A minibinder for an anti-sigma factor antagonist

The surface our binder covers is a mostly helical face of an anti-sigma factor antagonist from Nostocales, where hydrophobic side chains lie among polar and charged ones. The binder, 63 residues long, lays two helices against it. Every structure and binding effect here is a computational prediction, with no experimental measurement behind it.

Here is the target: MTINTKTVAGVNIIEIADNNVDSRTVPDIQQEIFPLIESSNQLIIDLSQVSYMSSAGLRMLLSSYRKVTAKDGKIVVVGLSEQIKDTMSITGFLDFFECSENATTGLALFLEN

And here is the starting binder: SVDDLTEEQLPEFMDYLAEKFNLGFELYRFVFPGLSEEEIKKIVARHIAERLNKAVRRFLKEQ

A model of the two together, with the target as the first chain:
Amino acid sequence: MTINTKTVAGVNIIEIADNNVDSRTVPDIQQEIFPLIESSNQLIIDLSQVSYMSSAGLRMLLSSYRKVTAKDGKIVVVGLSEQIKDTMSITGFLDFFECSENATTGLALFLEN
Amino acid sequence: SVDDLTEEQLPEFMDYLAEKFNLGFELYRFVFPGLSEEEIKKIVARHIAERLNKAVRRFLKEQ
């Protein structure tokens, strides 16, 4: 299993269970997460176990964002390491995402209405 | 700041920036395929220039 999933209050929480999200691992991870994205409008992507993200990983994350927002859903990213967050910030992509520290704080963003 | 880099580190930092520029270009082209290459290069260069001090700090942490 390359991901762990659970549903809390209608929010699908998808934890990526691989430390490396790169061209070798993305195909398997993507095969598991894209169907969940297609079937849900409320998602948390938990990256707390992820220590490295290549361009392939970042593209997968951006594809997830586009898929969810295209159907007016909400996606929150949690658990970004400082290194990955800095890379996204330096390249201008951190602002695309609504981010939170962990799944608990991420869930709160869905309950604010 | 750039002032925190040694003369020996400067070429390595320039390679680091080129890597970030190439990554940003690849991701912008993926997200905005209708933008021209020149438009994308300007946007990515601006993002990196605005965040240059953060880039220096991240580079130094990876040393």

Each design is made from the current lead and compared with it, beginning with this starting binder. Residues spelled out in full are the binder's, and three-letter names are the target's unless marked otherwise.

We begin with glycine 24 to threonine and histidine 47 to asparagine. The glycine, in the first helix, grazes Thr91 and Phe93, while the histidine, in the second, rests on Thr91 and Gly92. What happens to predicted binding is that it falls sharply. No reliable bound structure emerges, so we can only guess that threonine crowds a tight spot or that asparagine cannot replace the ring.

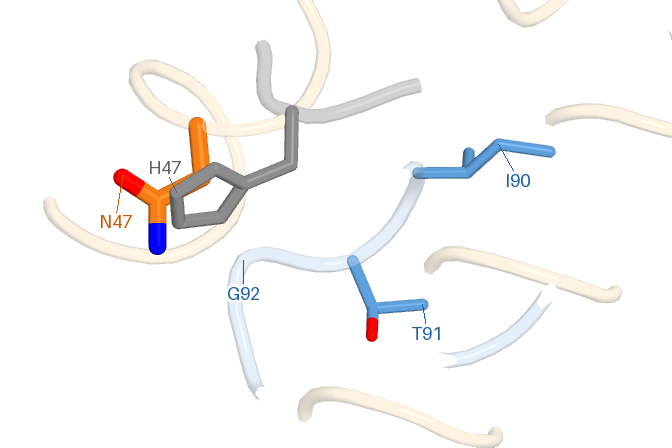
Histidine 47 to asparagine near Ile90, Thr91 and Gly92, with the old side chain gray, the new one orange and the target's residues blue. Each close-up shows one of several predicted models, with close polar atoms joined by dashes; the discussion ignores those that don't recur across predictions.

Next come leucine 23 to valine and alanine 55 to leucine. The leucine lies against Ser55, Leu58 and Thr91, and the alanine against Ile90. Evaluated by computation, the pair hurts binding badly, leaving the binder's placement uncertain. Valine may reach too little and leucine too far.

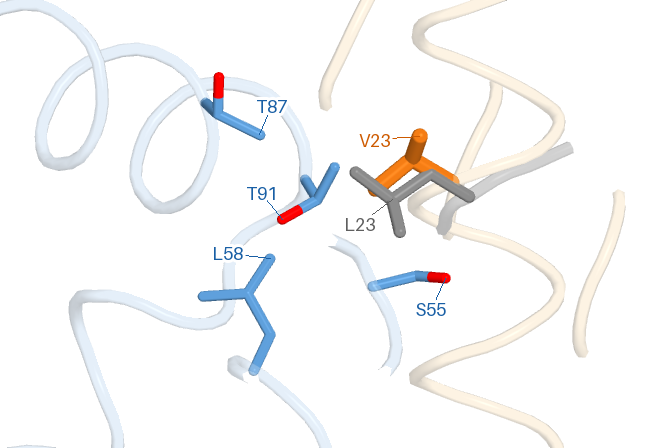
Leucine 23 to valine, with Ser55, Leu58, Thr87 and Thr91.

Now take isoleucine 48 to valine with arginine 58 to isoleucine. Isoleucine 48 only brushes Ile90, while the arginine lies along Gln83 and Asp86 and forms a salt bridge with the latter. Versus the current lead, this design is predicted to bind far worse. Valine still brushes Ile90, and the new isoleucine touches Asp86 and Ile90 but has no charge to offer. The binder's Lys54 and Glu62 also lose contacts, and gains elsewhere evidently do not compensate.

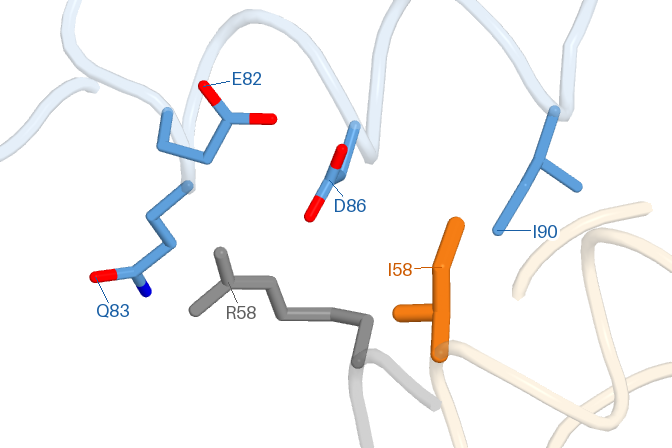
Arginine 58 to isoleucine, with Glu82, Gln83, Asp86 and Ile90.

The next design combines phenylalanine 30 to leucine, alanine 55 to proline and glutamate 62 to lysine. The original residues touch Arg59, touch Ile90 and hydrogen-bond to Gln83, respectively. Think of this as a major downgrade to predicted binding, with no dependable complex to inspect. Proline is a natural suspect, since it disrupts helical hydrogen bonding.

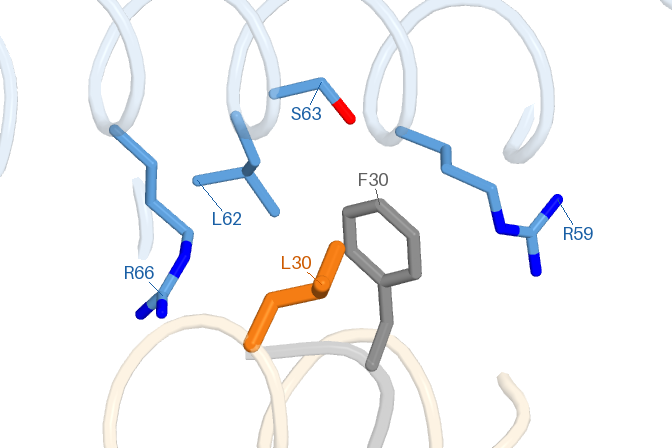
Phenylalanine 30 to leucine, with Arg59, Leu62, Ser63 and Arg66.

Consider leucine 27 to methionine with lysine 54 to glutamate. The leucine nestles among Leu58, Arg59 and Phe93, and the lysine lies over Ser89 and Ile90, hydrogen-bonding to the serine. In the model, these mutations render the binder much less sticky, and it finds no settled position. Placing a negative charge near Asp86 could be part of the reason.

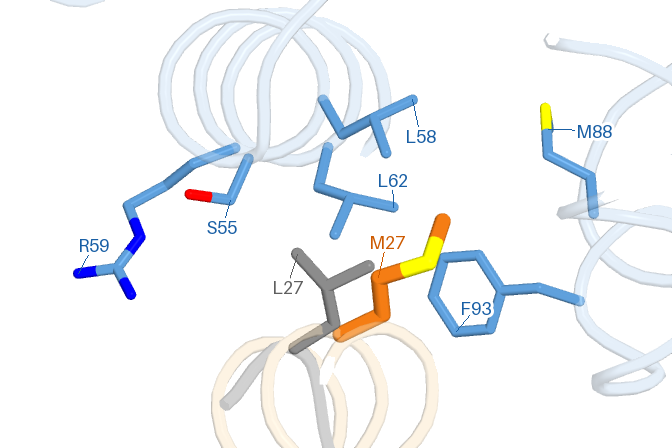
Leucine 27 to methionine, with Ser55, Leu58, Arg59, Leu62, Met88 and Phe93.

We then have leucine 27 to isoleucine and alanine 55 to arginine, changing that same contact with Leu58, Arg59 and Phe93, and the one with Ile90. Predicted binding drops steeply, and the docking is unresolved. Position 27 may need leucine's particular shape, or arginine may not fit against Ile90.

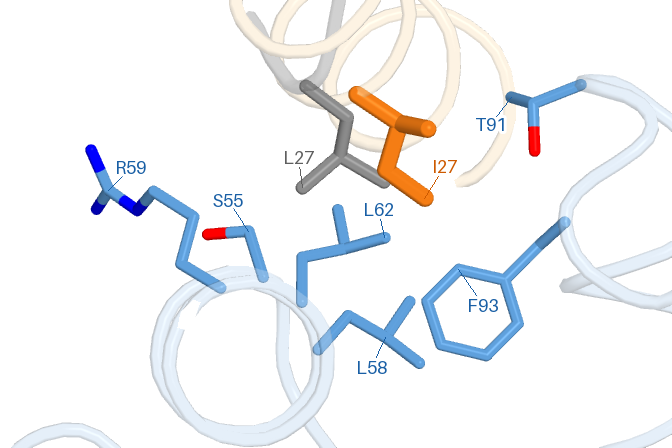
Leucine 27 to isoleucine, with Ser55, Leu58, Arg59, Leu62, Thr91 and Phe93.

Arginine 58 to proline and glutamate 62 to tyrosine replace the residues that pair with Asp86 and hydrogen-bond to Gln83. On evaluation, they hurt predicted binding. Proline still touches Asp86 without a salt bridge, tyrosine only skims Gln83, and the binder's Glu26 and Lys54 lose hydrogen bonds. The loss of polar pairing probably matters.

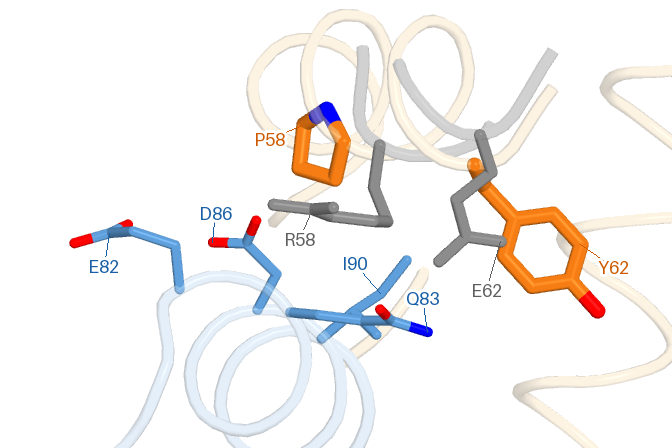
Arginine 58 to proline and glutamate 62 to tyrosine, with Glu82, Gln83, Asp86 and Ile90.

Now for valine 31 to leucine and lysine 54 to asparagine. The valine meets Leu62 and Phe96, and the lysine meets Ser89 and Ile90. Against the current lead, this design is expected to bind much worse, and no trustworthy arrangement appears. Leucine may be too large, or asparagine too short to do the lysine's job.

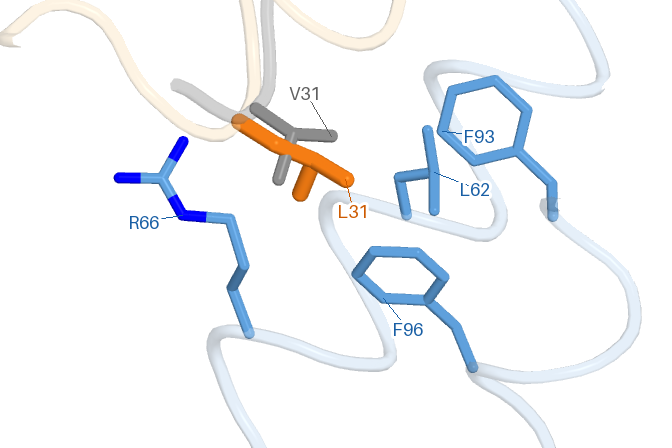
Valine 31 to leucine, with Leu62, Arg66, Phe93 and Phe96.

Tyrosine 28 to phenylalanine comes with arginine 58 to glutamate. The tyrosine leans on Phe93, and the arginine pairs with Asp86. Count this as a large downgrade in computed binding, without a credible bound structure. Repulsion between glutamate and Asp86 seems likelier than the missing hydroxyl, though the two are not separated.

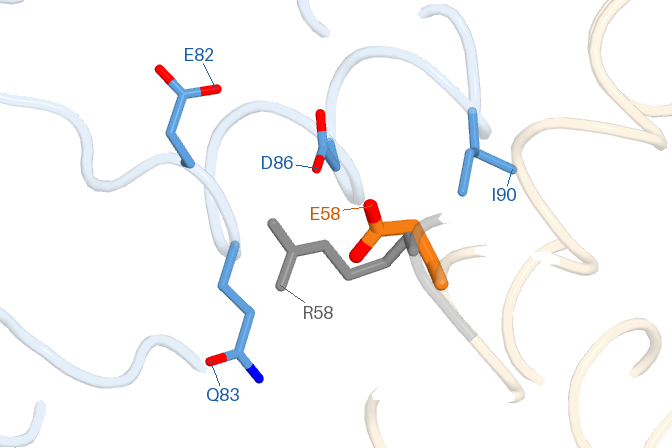
Arginine 58 to glutamate, with Glu82, Gln83, Asp86 and Ile90.

Next are leucine 23 to serine, lysine 54 to asparagine and lysine 61 to arginine. The leucine covers Ser55, Leu58 and Thr91, lysine 54 engages Ser89 and Ile90, and lysine 61 has no lasting partner. The modelled binder becomes far less sticky and cannot be placed with confidence. Serine, like valine earlier, may leave some of leucine's space unfilled.

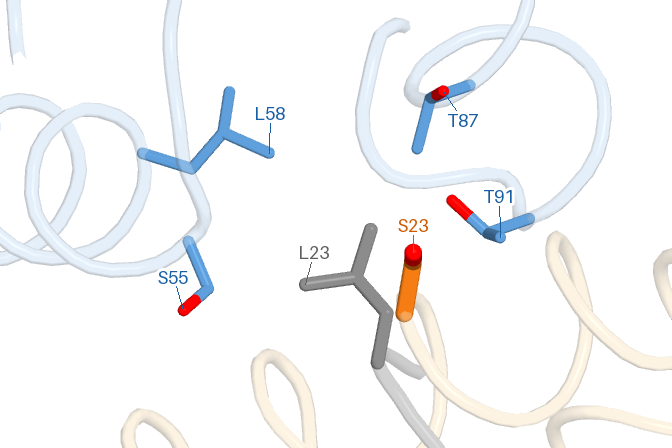
Leucine 23 to serine, with Ser55, Leu58, Thr87 and Thr91.

Another design brings phenylalanine 30 to glutamine, valine 31 to aspartate and arginine 58 to methionine. These positions face Arg59, the Leu62 and Phe96 patch, and Gln83 and Asp86, in that order. What happens to expected binding is that it plunges, with no clear complex. Putting a charge on a greasy patch while removing a salt bridge is plausibly costly on both sides.

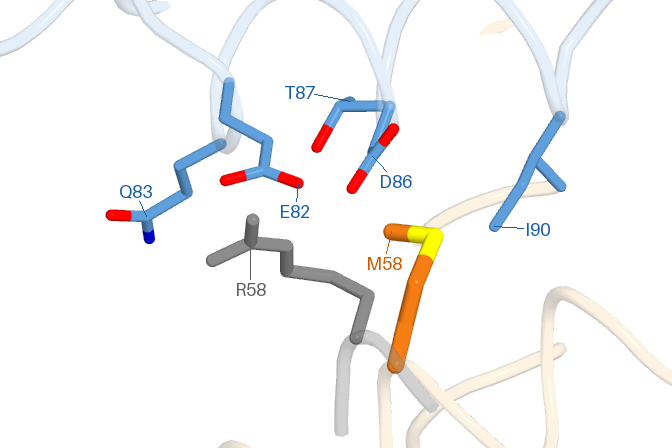
Arginine 58 to methionine, with Glu82, Gln83, Asp86, Thr87 and Ile90.

Now take tyrosine 16 to phenylalanine and arginine 51 to asparagine. The tyrosine just grazes Ile90, while the arginine touches Ile90 and hydrogen-bonds to the backbone of Ser89. Evaluated together, they help predicted binding, and this becomes the current lead. Asparagine keeps the arginine's contacts, and phenylalanine has no stable partner. The binder's Lys20 gains a hydrogen bond to Thr87 and its Phe30 reaches Leu62, but the contacts do not reveal which mutation is responsible.

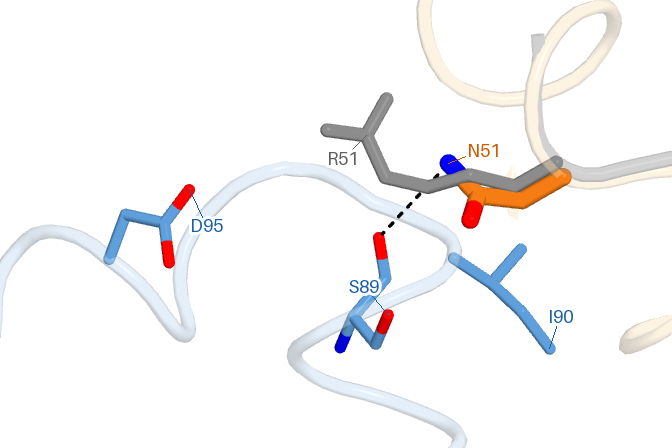
Arginine 51 to asparagine, with Ser89, Ile90 and Asp95.

On that background come lysine 20 to methionine, glycine 24 to alanine and asparagine 51 back to arginine. The lysine touches Ile90 and bonds to Thr87, the glycine grazes Thr91 and Phe93, and the asparagine holds Ser89 and Ile90. Versus the current lead, this design is predicted to bind far better, and it takes over. Methionine spreads across Thr87, Ile90 and Thr91, alanine meets Thr91, and arginine only skims its neighbors. The first helix also rearranges its contacts, with the binder's Leu27 and Tyr28 reaching Phe96. Snugger hydrophobic packing is a likely reason, helped by alanine's preference for helices. Its methyl group may fit where threonine would crowd, although none of these mutations is isolated.

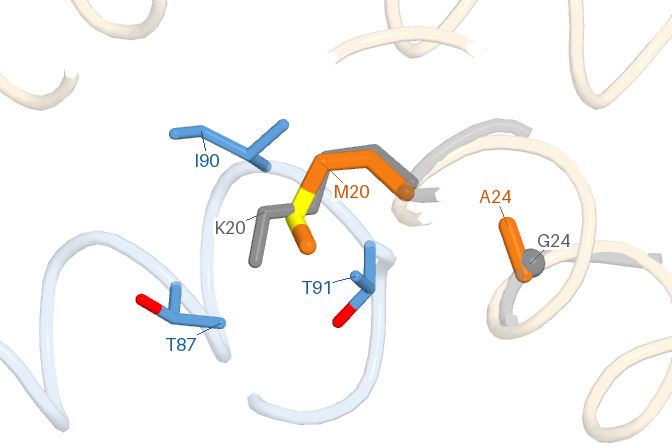
Lysine 20 to methionine and glycine 24 to alanine, with Thr87, Ile90 and Thr91, the old binder overlaid on the new pose.

Next are histidine 47 to leucine and glutamate 62 to proline. The histidine now hydrogen-bonds to the backbone of Ser89, Ile90 and Gly92, and the glutamate touches Tyr52 and bonds to Gln83. Think of the pair as a severe downgrade to modelled binding. Leucine touches Thr91 but its side chain cannot hydrogen-bond, proline has no lasting contact, and the salt bridges to Asp86 and Glu82 vanish. The second helix seems to lose its polar anchors.

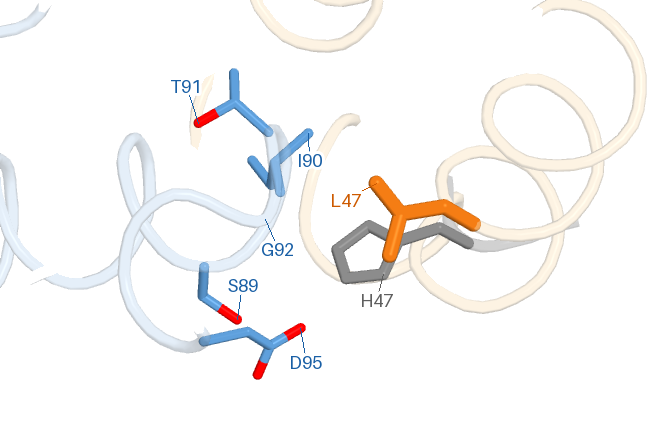
Histidine 47 to leucine, with Ser89, Ile90, Thr91, Gly92 and Asp95.

Consider tyrosine 28 to glutamine with lysine 54 to histidine. The tyrosine rests on Phe96, and the lysine lies across Asp86, Ser89 and Ile90, bonding to the serine. In the prediction, the binder becomes much less sticky. Histidine keeps Ile90 and bonds to Asp86 instead of Ser89, while glutamine engages nothing steadily. The binder's Phe32 also leaves Phe96, so despite a new contact from its Phe30, that ring may be less well covered.

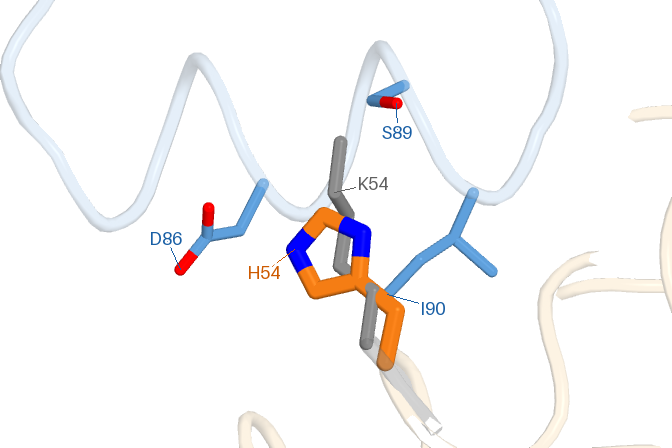
Lysine 54 to histidine, with Asp86, Ser89 and Ile90.

Then come tyrosine 28 to histidine, lysine 54 to tyrosine and alanine 55 to leucine. The first position faces Phe96, the second Asp86, Ser89 and Ile90, and the third Ile90. Computed binding goes down a long way, and no convincing complex forms. The bulkier side chains may overcrowd Ile90.

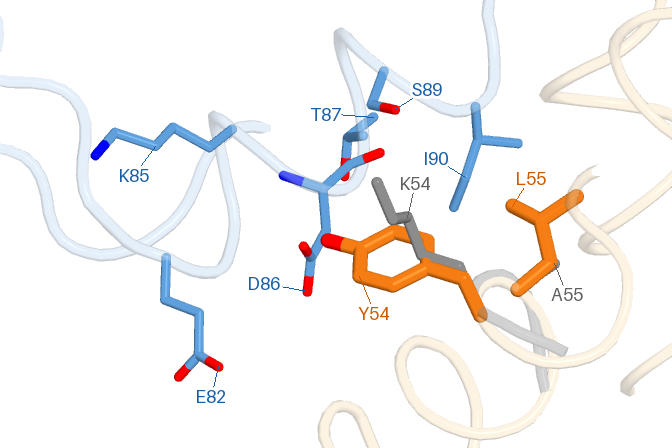
Lysine 54 to tyrosine and alanine 55 to leucine, with Glu82, Lys85, Asp86, Thr87, Ser89 and Ile90, the variant overlaid on the earlier design's pose.

Now take lysine 61 to arginine and glutamate 62 to glutamine. In the current lead, the lysine forms a salt bridge with Glu82, and the glutamate touches Tyr52 and bonds to Gln83. On evaluation, the pair hurts predicted binding. Arginine merely brushes Asp86, glutamine keeps only Tyr52, and the binder's Arg58 loses its salt bridge. Even conservative swaps appear to upset this polar network.

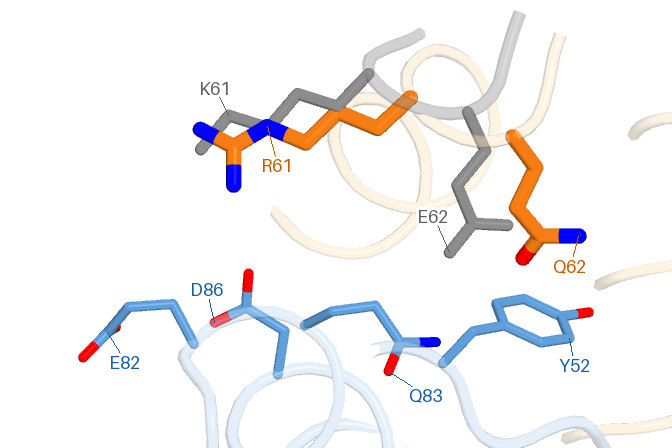
Glutamate 62 to glutamine and lysine 61 to arginine, with Tyr52, Glu82, Gln83 and Asp86.

The best design overall therefore carries tyrosine 16 to phenylalanine, lysine 20 to methionine and glycine 24 to alanine, with arginine restored at 51. It is predicted to bind far better than the start, with a confidently modelled interface.

Here is its sequence: SVDDLTEEQLPEFMDFLAEMFNLAFELYRFVFPGLSEEEIKKIVARHIAERLNKAVRRFLKEQ

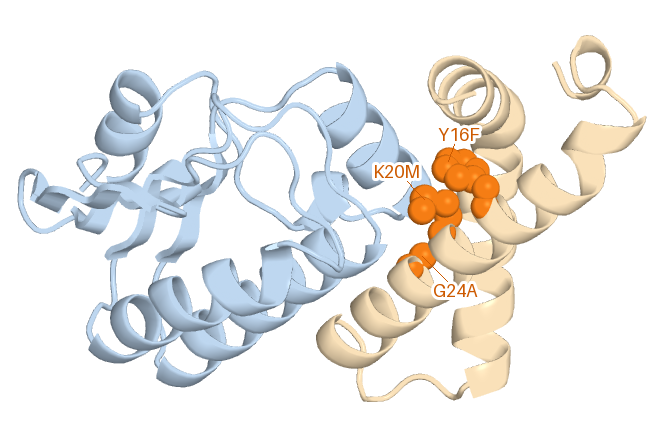
The whole final complex, with the target pale blue, the binder pale orange and the side chains that differ from the start as orange spheres.

So what does this target want? Mutations always came in groups, so each preference is an inference. On the first helix, the predictions favor a well-fitted hydrophobic face: methionine 20 over Thr87, Ile90 and Thr91, a small alanine 24 against Thr91, leucine 23 by Leu58, and leucine 27 by Leu62, Phe93 and Phe96. Tyrosine 28, valine 31 and the loop's phenylalanine 32 surround Phe96, while phenylalanine 30 meets Tyr65, Arg66 and Thr69.

On the second helix, they favor histidine 47 for the backbone near Gly92, lysine 54 for Ser89, and a small alanine 55 against Ile90. Positive charges at 58 and 61 pair with Asp86 and Glu82, and glutamate 62 bonds to Gln83. They disfavor shortening leucine 23, polar replacements around Phe96, bulk at 55, acidic residues at 54 or 58, and prolines in this helix.